Target, a prolyl 4-hydroxylase from Sphingomonadales: MSFEDAQRLPVRHVEIWQKRDFLSVEECAALIAQVDAKRRPSTIVDPNGDPDFRTSETGDLDVTDPLAAAVTRRIADFLGLEQTHCEPLQGQRYAEGQEFKAHTDTFTPDGLGYIEHCTVSGQRTWTGMIYLNMPEAGGATRFKKLDKTFQPEQGKLLAWNNLLPNGLPNPLTLHQGMPVRRGVKYIITAWFRERVWGWS

Starting binder: SDDDDSESDKIRRKYSQEDYEEDKKNFKIALKKTKRRLEENKNDKEERKKVLKDLQELVDIYSDLLKHNPELLKEFYDLVKKF

This is the structural model for those sequences.
């Protein structure tokens, strides 16, 4: 693993890494095309009933696609994780005005969502998010409790550990996809699980 | 950047009630584990130092929760007094 351009953010109690040029321009363009082929209007899976909680279009990339698989492996190797623990890469496209309101990526330990989503593969451990492009304006990622904001940059990885050392969700990872003000934003997100993904 | 501040104001909730209840539950679990460590290691001076450091880190990590929950904050102080 080469970390020449990798930076661990100097924040207490949260492991957050950035790495510029994690993907090439050509890889980003190819992944954008895959996101466009898979995306559907968001249907809210959050039970709170807020129709505006996530307004992006989303879609899972094909896990058998050579590029998607290679990108997943590259993220896993960078984080010291197993590629087989990663959910299918999820692509997201944010048009002008679209956002993802503040949330954590983990499932609530004693909720129905935890039983449904974590029984087989476990809780989400690390998130690796890659900006595939940058909008003309807006679309930052804000970690609200840390008061830290990360701007989109083509090919940049932003990765964080969702868990505390005690294995519980880290509340400091609460974050928001800020509204896109002009243009469009494309990202992919890798969610790593405690165990092999899709084990039934 | 001023548009960012306006967009942030549209999202008024600091965190949802679900996030708050999750944080509260997890903090209580952490305190319970800490009480167990103290009881199991009551005569171990070095382990007691480590527990105090871990408690300090929990306060930092859960500061937003504790600002809005004086009962949990009291529970934490009562545990710290045993040091």
């Amino acid at each position: 693993m080469s970390f020449e351009d990798a930076q661990r953010l100097p924040v207490r109690h949260v492991e957050i890494w950035q790495k510029r040029d994690f993907l090439s321009v050509e890889e980003c363009a190819a992944l954008i095309a895959q996101v466009d082929a898979k995306r559907r209007p968001s249907t809210i899976v959050d039970p709170n009933g807020d129709p505006d909680f996530r307004t992006s279009e989303t879609g899972d990339l094909d896990v058998t696609d050579p590029l998607a698989a290679a990108v997943t492996r590259r993220i896993a190797d960078f984080l010291g994780l197993e590629q087989t623990h990663c959910e299918p890469l999820q692509g997201q496209r944010y048009a002008e005005g679209q956002e993802f309101k503040a949330h954590t990526d983990t499932f609530t330990p004693d909720g129905l969502g935890y039983i449904e989503h974590c029984t087989v593969s476990g809780q989400r451990t690390w998130t690796g998010m890659i900006y595939l492009n940058m909008p003309e304006a807006g679309g930052a990622t804000r970690f609200k409790k840390l008061d830290k904001t990360f701007q989109p940059e083509q090919g940049k990885l932003l990765a964080w550990n969702n868990l505390l050392p005690n294995g519980l969700p880290n509340p400091l990872t609460l974050h928001q996809g800020m509204p896109v003000r002009r243009g469009v934003k494309y990202i992919i997100t890798a969610w790593f699980r405690e165990r092999v993904w899709g084990w039934s | 950047s001023d548009d960012d501040d306006s967009e942030s104001d549209k999202i008024r909730r600091k965190y949802s009630q679900e996030d708050y209840e999750e944080d509260k539950k997890n903090f209580k679990i952490a305190l319970k584990k800490t009480k167990r460590r103290l009881e199991e290691n009551k005569n171990d001076k070095e382990e007691r130092k480590k527990v105090l450091k871990d408690l300090q880190e929990l306060v930092d990590i859960y500061s937003d929760l504790l600002k809005h929950n004086p009962e949990l904050l009291k529970e934490f102080y009562d545990l710290v007094k045993k040091f």

The site is made mostly of target loops, with a few helix and strand residues. It offers a nonpolar patch formed by L164, L168, P169, P171 and L172, along with polar and charged residues such as R12, H13, T108, D110 and K145. The helical binder meets it mainly through its second and third helices. All structures and outcomes here are model predictions, so experiments might show something different.

## Trial 1

Do the binder replacements E22R and I61L together tend to improve or spoil binding?

Result: They seem to do neither in the prediction. In helix 2, residue 22 trades its hydrogen bond to target T108 for one to the backbone of A102, and rests against L174. In helix 3, L61 retains the isoleucine's contacts with target H13, L164 and L172 but loses P171.

The binder also shifts. Its R12 gains a salt bridge to target E99, while its D60 lets go of target R12 and H13. Gains and losses may cancel, and the starting design remains the running best.

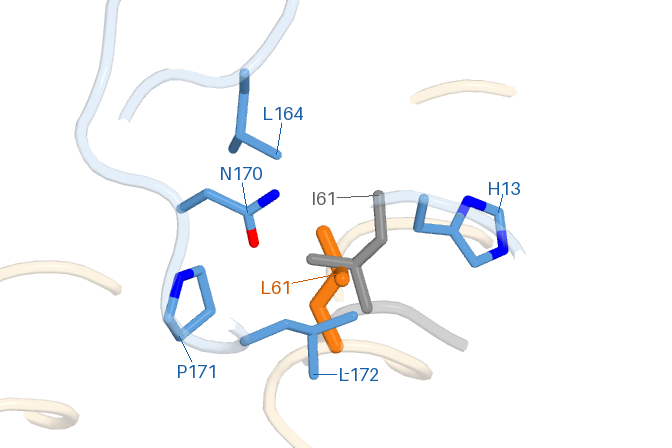
I61L beside target H13, L164, P171 and L172, with the old side chain gray, the new one orange and target residues blue. Only one of the repeated predictions is pictured each time, with dashes for its possible hydrogen bonds; the text follows the consensus of the predictions, so the two can differ.

## Trial 2

Is binding lost with N26Q and L52K?

Result: Yes, predicted binding declines, and both are dropped. N26, in helix 2, lies against target P169, whereas L52, in helix 3, has no lasting target contact. The variant cannot be placed reliably. A longer polar side chain may fit poorly by the proline, or the lysine may disturb the binder's fold, but the pair leaves the cause open.

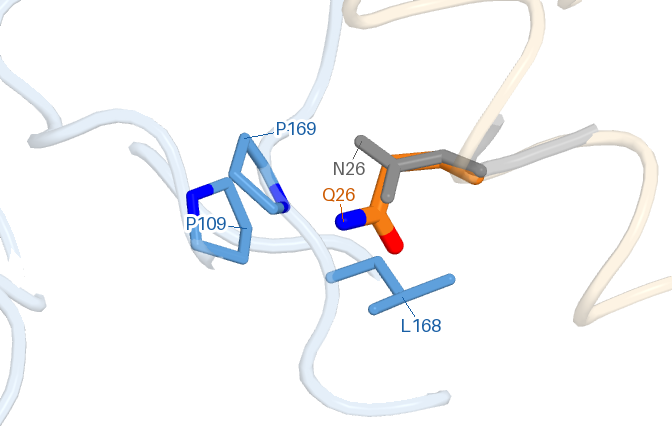
N26Q overlaid on the earlier design's pose, near target P109, L168 and P169.

## Trial 3

What is the call on E75K: keep, cut or indifferent?

Result: Cut; modelled binding worsens. E75 sits in helix 4, away from the target, and reversing its charge leaves the binder's placement uncertain. The contacts do not explain this.

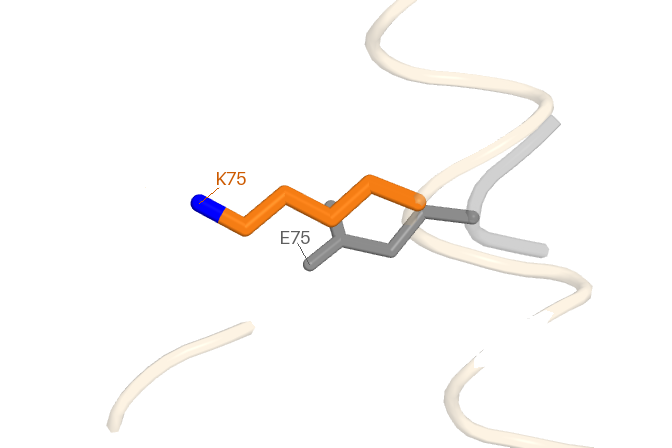
E75K, with no target residue close enough to be drawn.

## Trial 4

Does N26L tend to help or harm binding?

Result: It is predicted to help, and this variant becomes the running best. Leucine lies against target P169 as the asparagine did, though the binder shifts position. The two side chains are similar in size, but leucine has no amide in need of hydrogen-bond partners, which probably suits the nonpolar proline ring better.

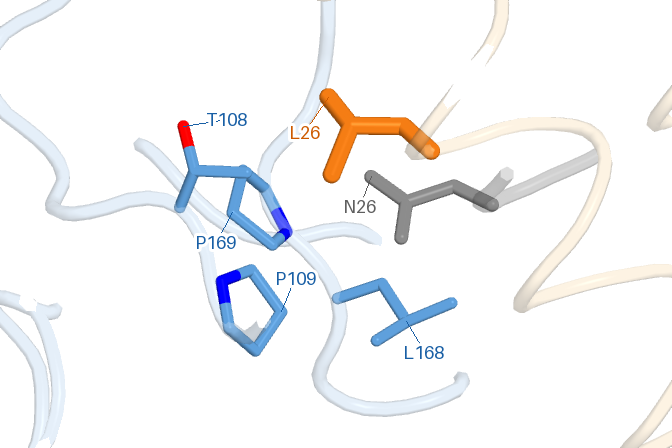
N26L among target T108, P109, L168 and P169.

## Trial 5

Does D23Y cost the design any binding?

Result: Yes, computed binding falls, so the aspartate stays. From helix 2, D23 forms a salt bridge with target K145. Tyrosine is bulky and neutral and cannot make that charge pair, which may be why the variant finds no dependable position.

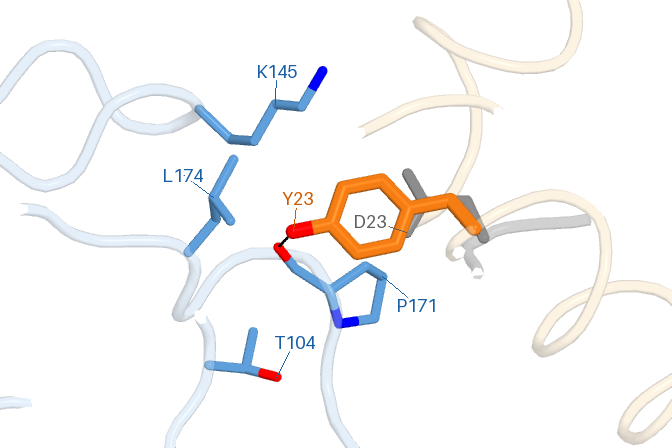
D23Y near target T104, K145, P171 and L174.

## Trial 6

Keep, cut or indifferent: where does D60T belong?

Result: Cut; predicted binding worsens sharply. D60, in helix 3, pairs with the positive charge of target R12 and leans on target H13. With threonine, no convincing complex emerges. The lost charge is a likely cause, and threonine's branched side chain is also a poor fit for helices.

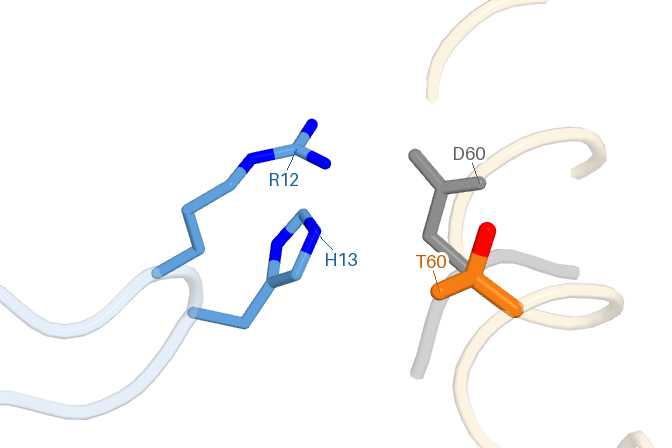
D60T overlaid on the earlier design's pose, next to target R12 and H13.

## Trial 7

Are A30T and Y62M likely to improve binding or spoil it?

Result: They spoil it badly in the model, and neither is kept. A30, in helix 2, only grazes target N166 and L168, while Y62, in helix 3, rests on target P171. The variant's placement is unreliable. Threonine might crowd the target loop, and methionine lacks the flat ring that fits well against proline. Either or both could be responsible.

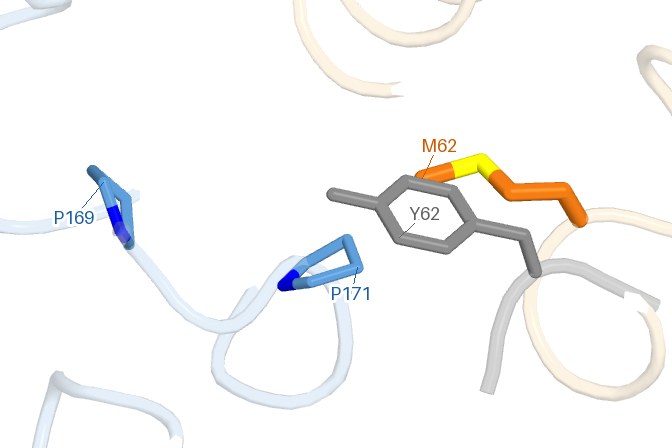
Y62M overlaid on the earlier design's pose, beside target P169 and P171.

## Trial 8

Is binding lost with E18Q?

Result: No, predicted binding is preserved. Neither side chain at this helix 2 position holds a lasting contact with the target, although the binder shifts. The negative charge seems to matter little here, and the running best is unchanged.

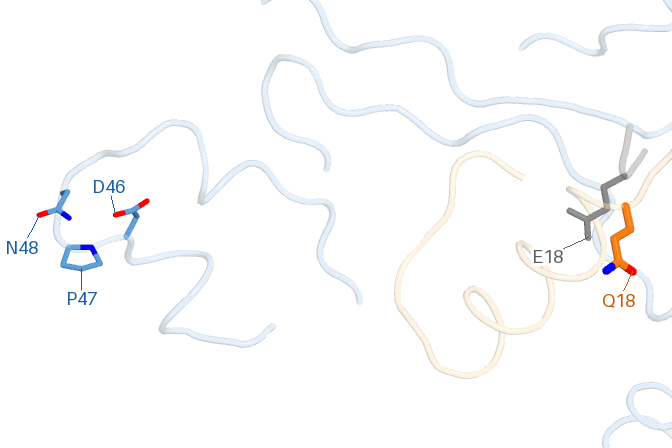
E18Q near target D46, P47 and N48.

## Trial 9

What is the verdict on Y62R: keep, cut or indifferent?

Result: Cut; computed binding is far weaker. The tyrosine ring that covers target P171 gives way to a flexible, positively charged side chain, and the model cannot settle on a complex. This replacement stands alone, so it shows that position 62 is sensitive. Together with the methionine variant, it suggests that the aromatic ring is what matters.

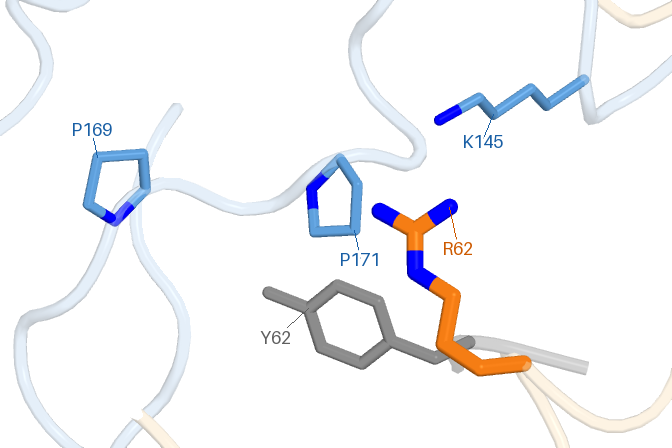
Y62R overlaid on the earlier design's pose, near target K145, P169 and P171.

## Trial 10

Does K25R tend to strengthen or weaken binding?

Result: It strengthens predicted binding and joins the running best. K25, in helix 2, makes a salt bridge with target D110. Arginine preserves that bridge and also lies against target T108, so its broad, flat end plausibly serves for both charge pairing and packing. Elsewhere, binder E22 loses its packing against T108, and binder R12 gains a backbone hydrogen bond to target K144.

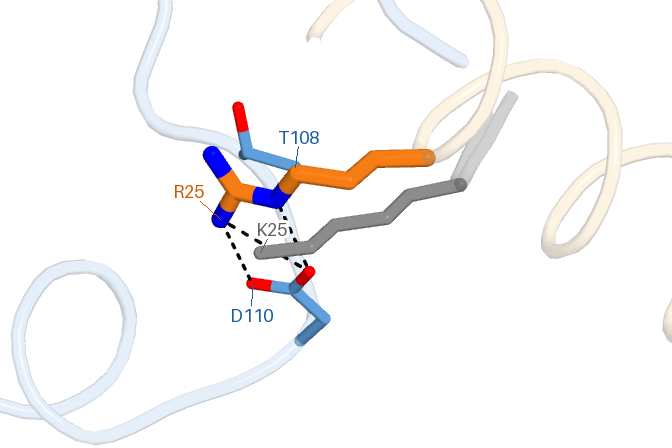
K25R beside target T108 and D110.

## Trial 11

Does binding suffer with D23A?

Result: Yes, modelled binding drops steeply, and D23 is retained. Alanine cannot form the salt bridge to target K145, and the binder's position becomes uncertain. Since both a small and a large neutral side chain do worse here, the missing charge is a better explanation than crowding.

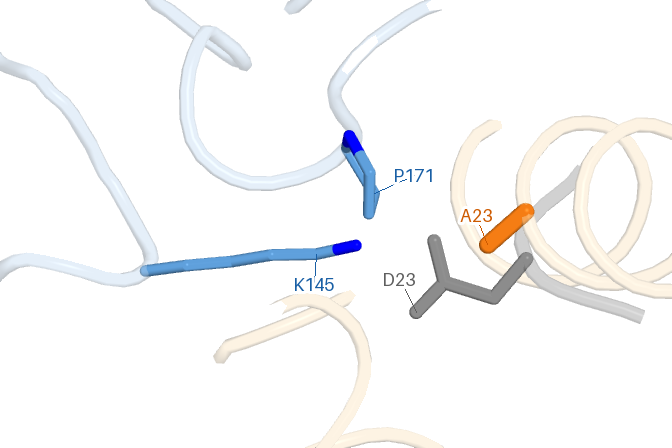
D23A overlaid on the earlier design's pose, near target K145 and P171.

## Trial 12

How would you call S6E with K33H: keep, cut or indifferent?

Result: Keep; predicted binding improves, and both carry forward. Position 6, in helix 1, has no lasting target contact before or after. In helix 2, H33 stays against target L168 but gives up the lysine's hydrogen bond to the backbone of N166. A compact, mostly neutral ring may suit the leucine, or glutamate may steady helix 1. Neither replacement can be credited alone.

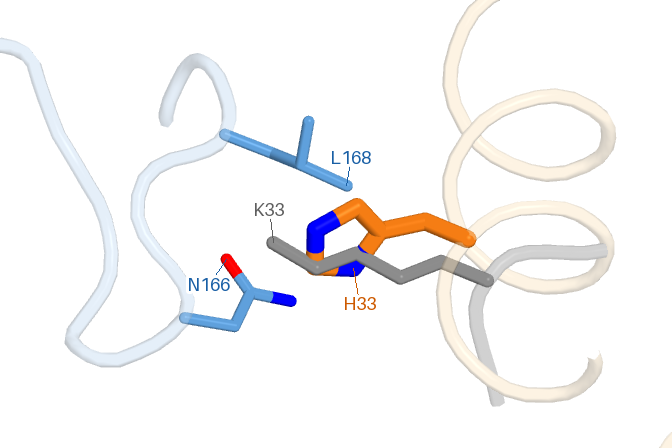
K33H next to target N166 and L168.

## Trial 13

Would E18N tend to improve or spoil binding?

Result: It spoils it in the prediction and is discarded. In the running best, E18 just brushes target N48, and the asparagine forms a hydrogen bond to it, so the contacts do not account for the decline. Glutamine was tolerated here, which argues against lost charge as the cause. Asparagine's weaker preference for helices is one possibility.

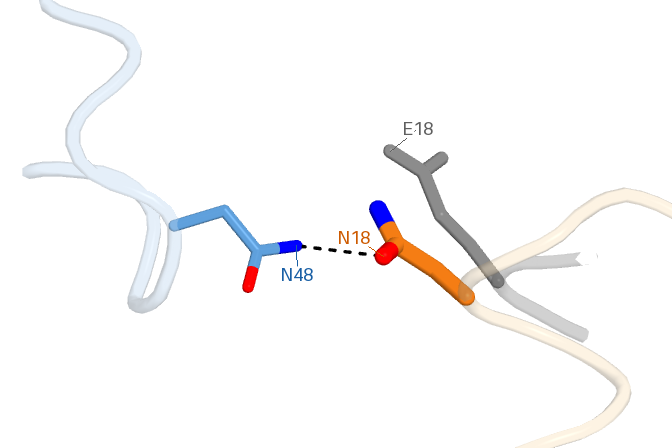
E18N beside target N48.

## Trial 14

Is binding lost with E57A?

Result: No, the model predicts a gain, and A57 enters the running best. E57, in helix 3, presses against target H13, which the alanine hardly reaches. Binder D60, one turn along the helix, now hydrogen-bonds to that histidine. Trimming the glutamate may make room for this bond while removing repulsion between neighboring acids.

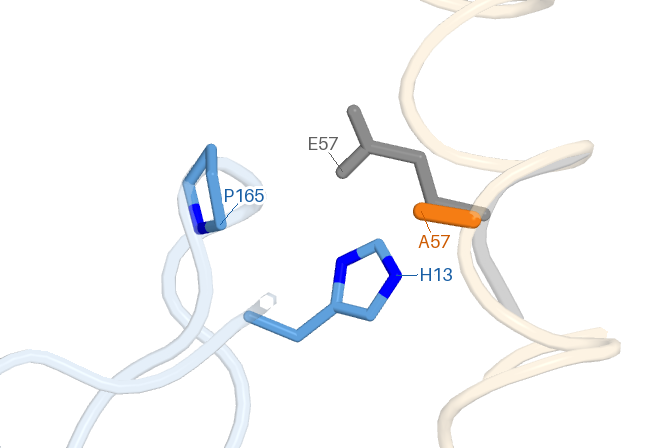
E57A near target H13 and P165.

## Trial 15

Are the binder replacements R12G and R13Y a keep, a cut or a matter of indifference?

Result: Indifferent; computed binding is flat, and the running best stands. Glycine in helix 1 gives up the arginine's salt bridge to target E99 and its contacts with M178 and P179. In the following loop, R13 lies against the like-charged target R142, whereas tyrosine rests on target K144. Relief of that repulsion may offset the lost contacts, or this edge of the interface may simply contribute little.

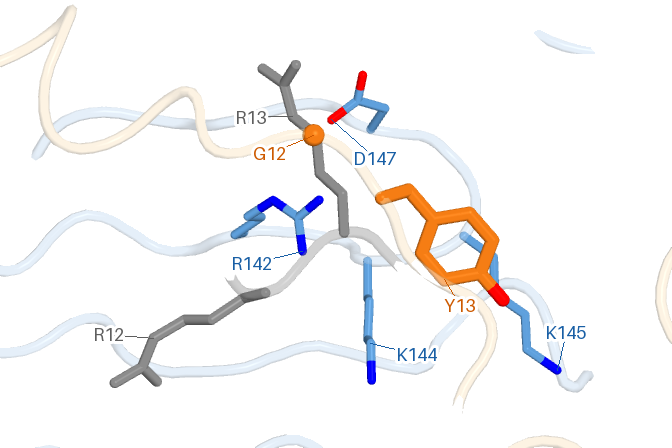
R12G and R13Y near target R142, K144, K145 and D147, with the old binder overlaid on the new pose.

## The final design

The best design overall comes from trial 14 and carries S6E, K25R, N26L, K33H and E57A. It is predicted to bind far better than the starting design, and its interface is modelled with confidence.

Final binder: SDDDDEESDKIRRKYSQEDYEEDKRLFKIALKHTKRRLEENKNDKEERKKVLKDLQALVDIYSDLLKHNPELLKEFYDLVKKF

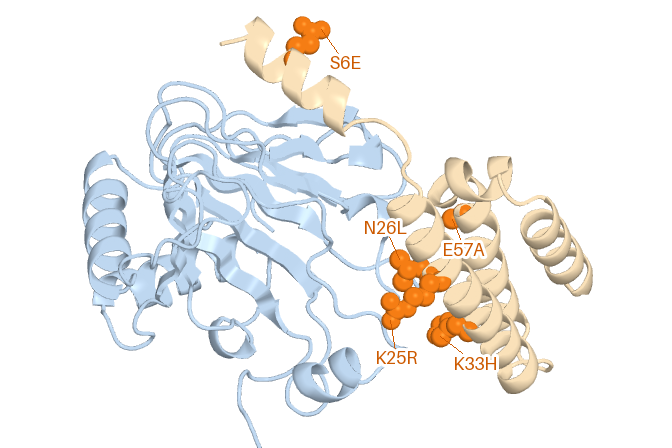
The whole final complex, with the target pale blue, the binder pale orange and the side chains that differ from the start as orange spheres.

## What this target wants

The predictions favor nonpolar and aromatic side chains over the target's leucine and proline patch. Binder position 26 does well with leucine against P169, and position 62 with tyrosine against P171. Binder I29, H33 and I61 cover the surrounding leucines, though none is tested alone.

Around that patch, the predictions favor matched charges: aspartate at binder position 23 for target K145, aspartate at 60 for target R12 and H13, and arginine at 25 for target D110 and T108. A small side chain at 57 appears to help D60 engage the histidine.

They argue against removing the acid at 23 or 60, replacing the ring at 62, or placing asparagine at 18 or lysine at 75. The last two are a reminder that an added hydrogen bond need not raise predicted binding, and that a residue far from the target can still lower it.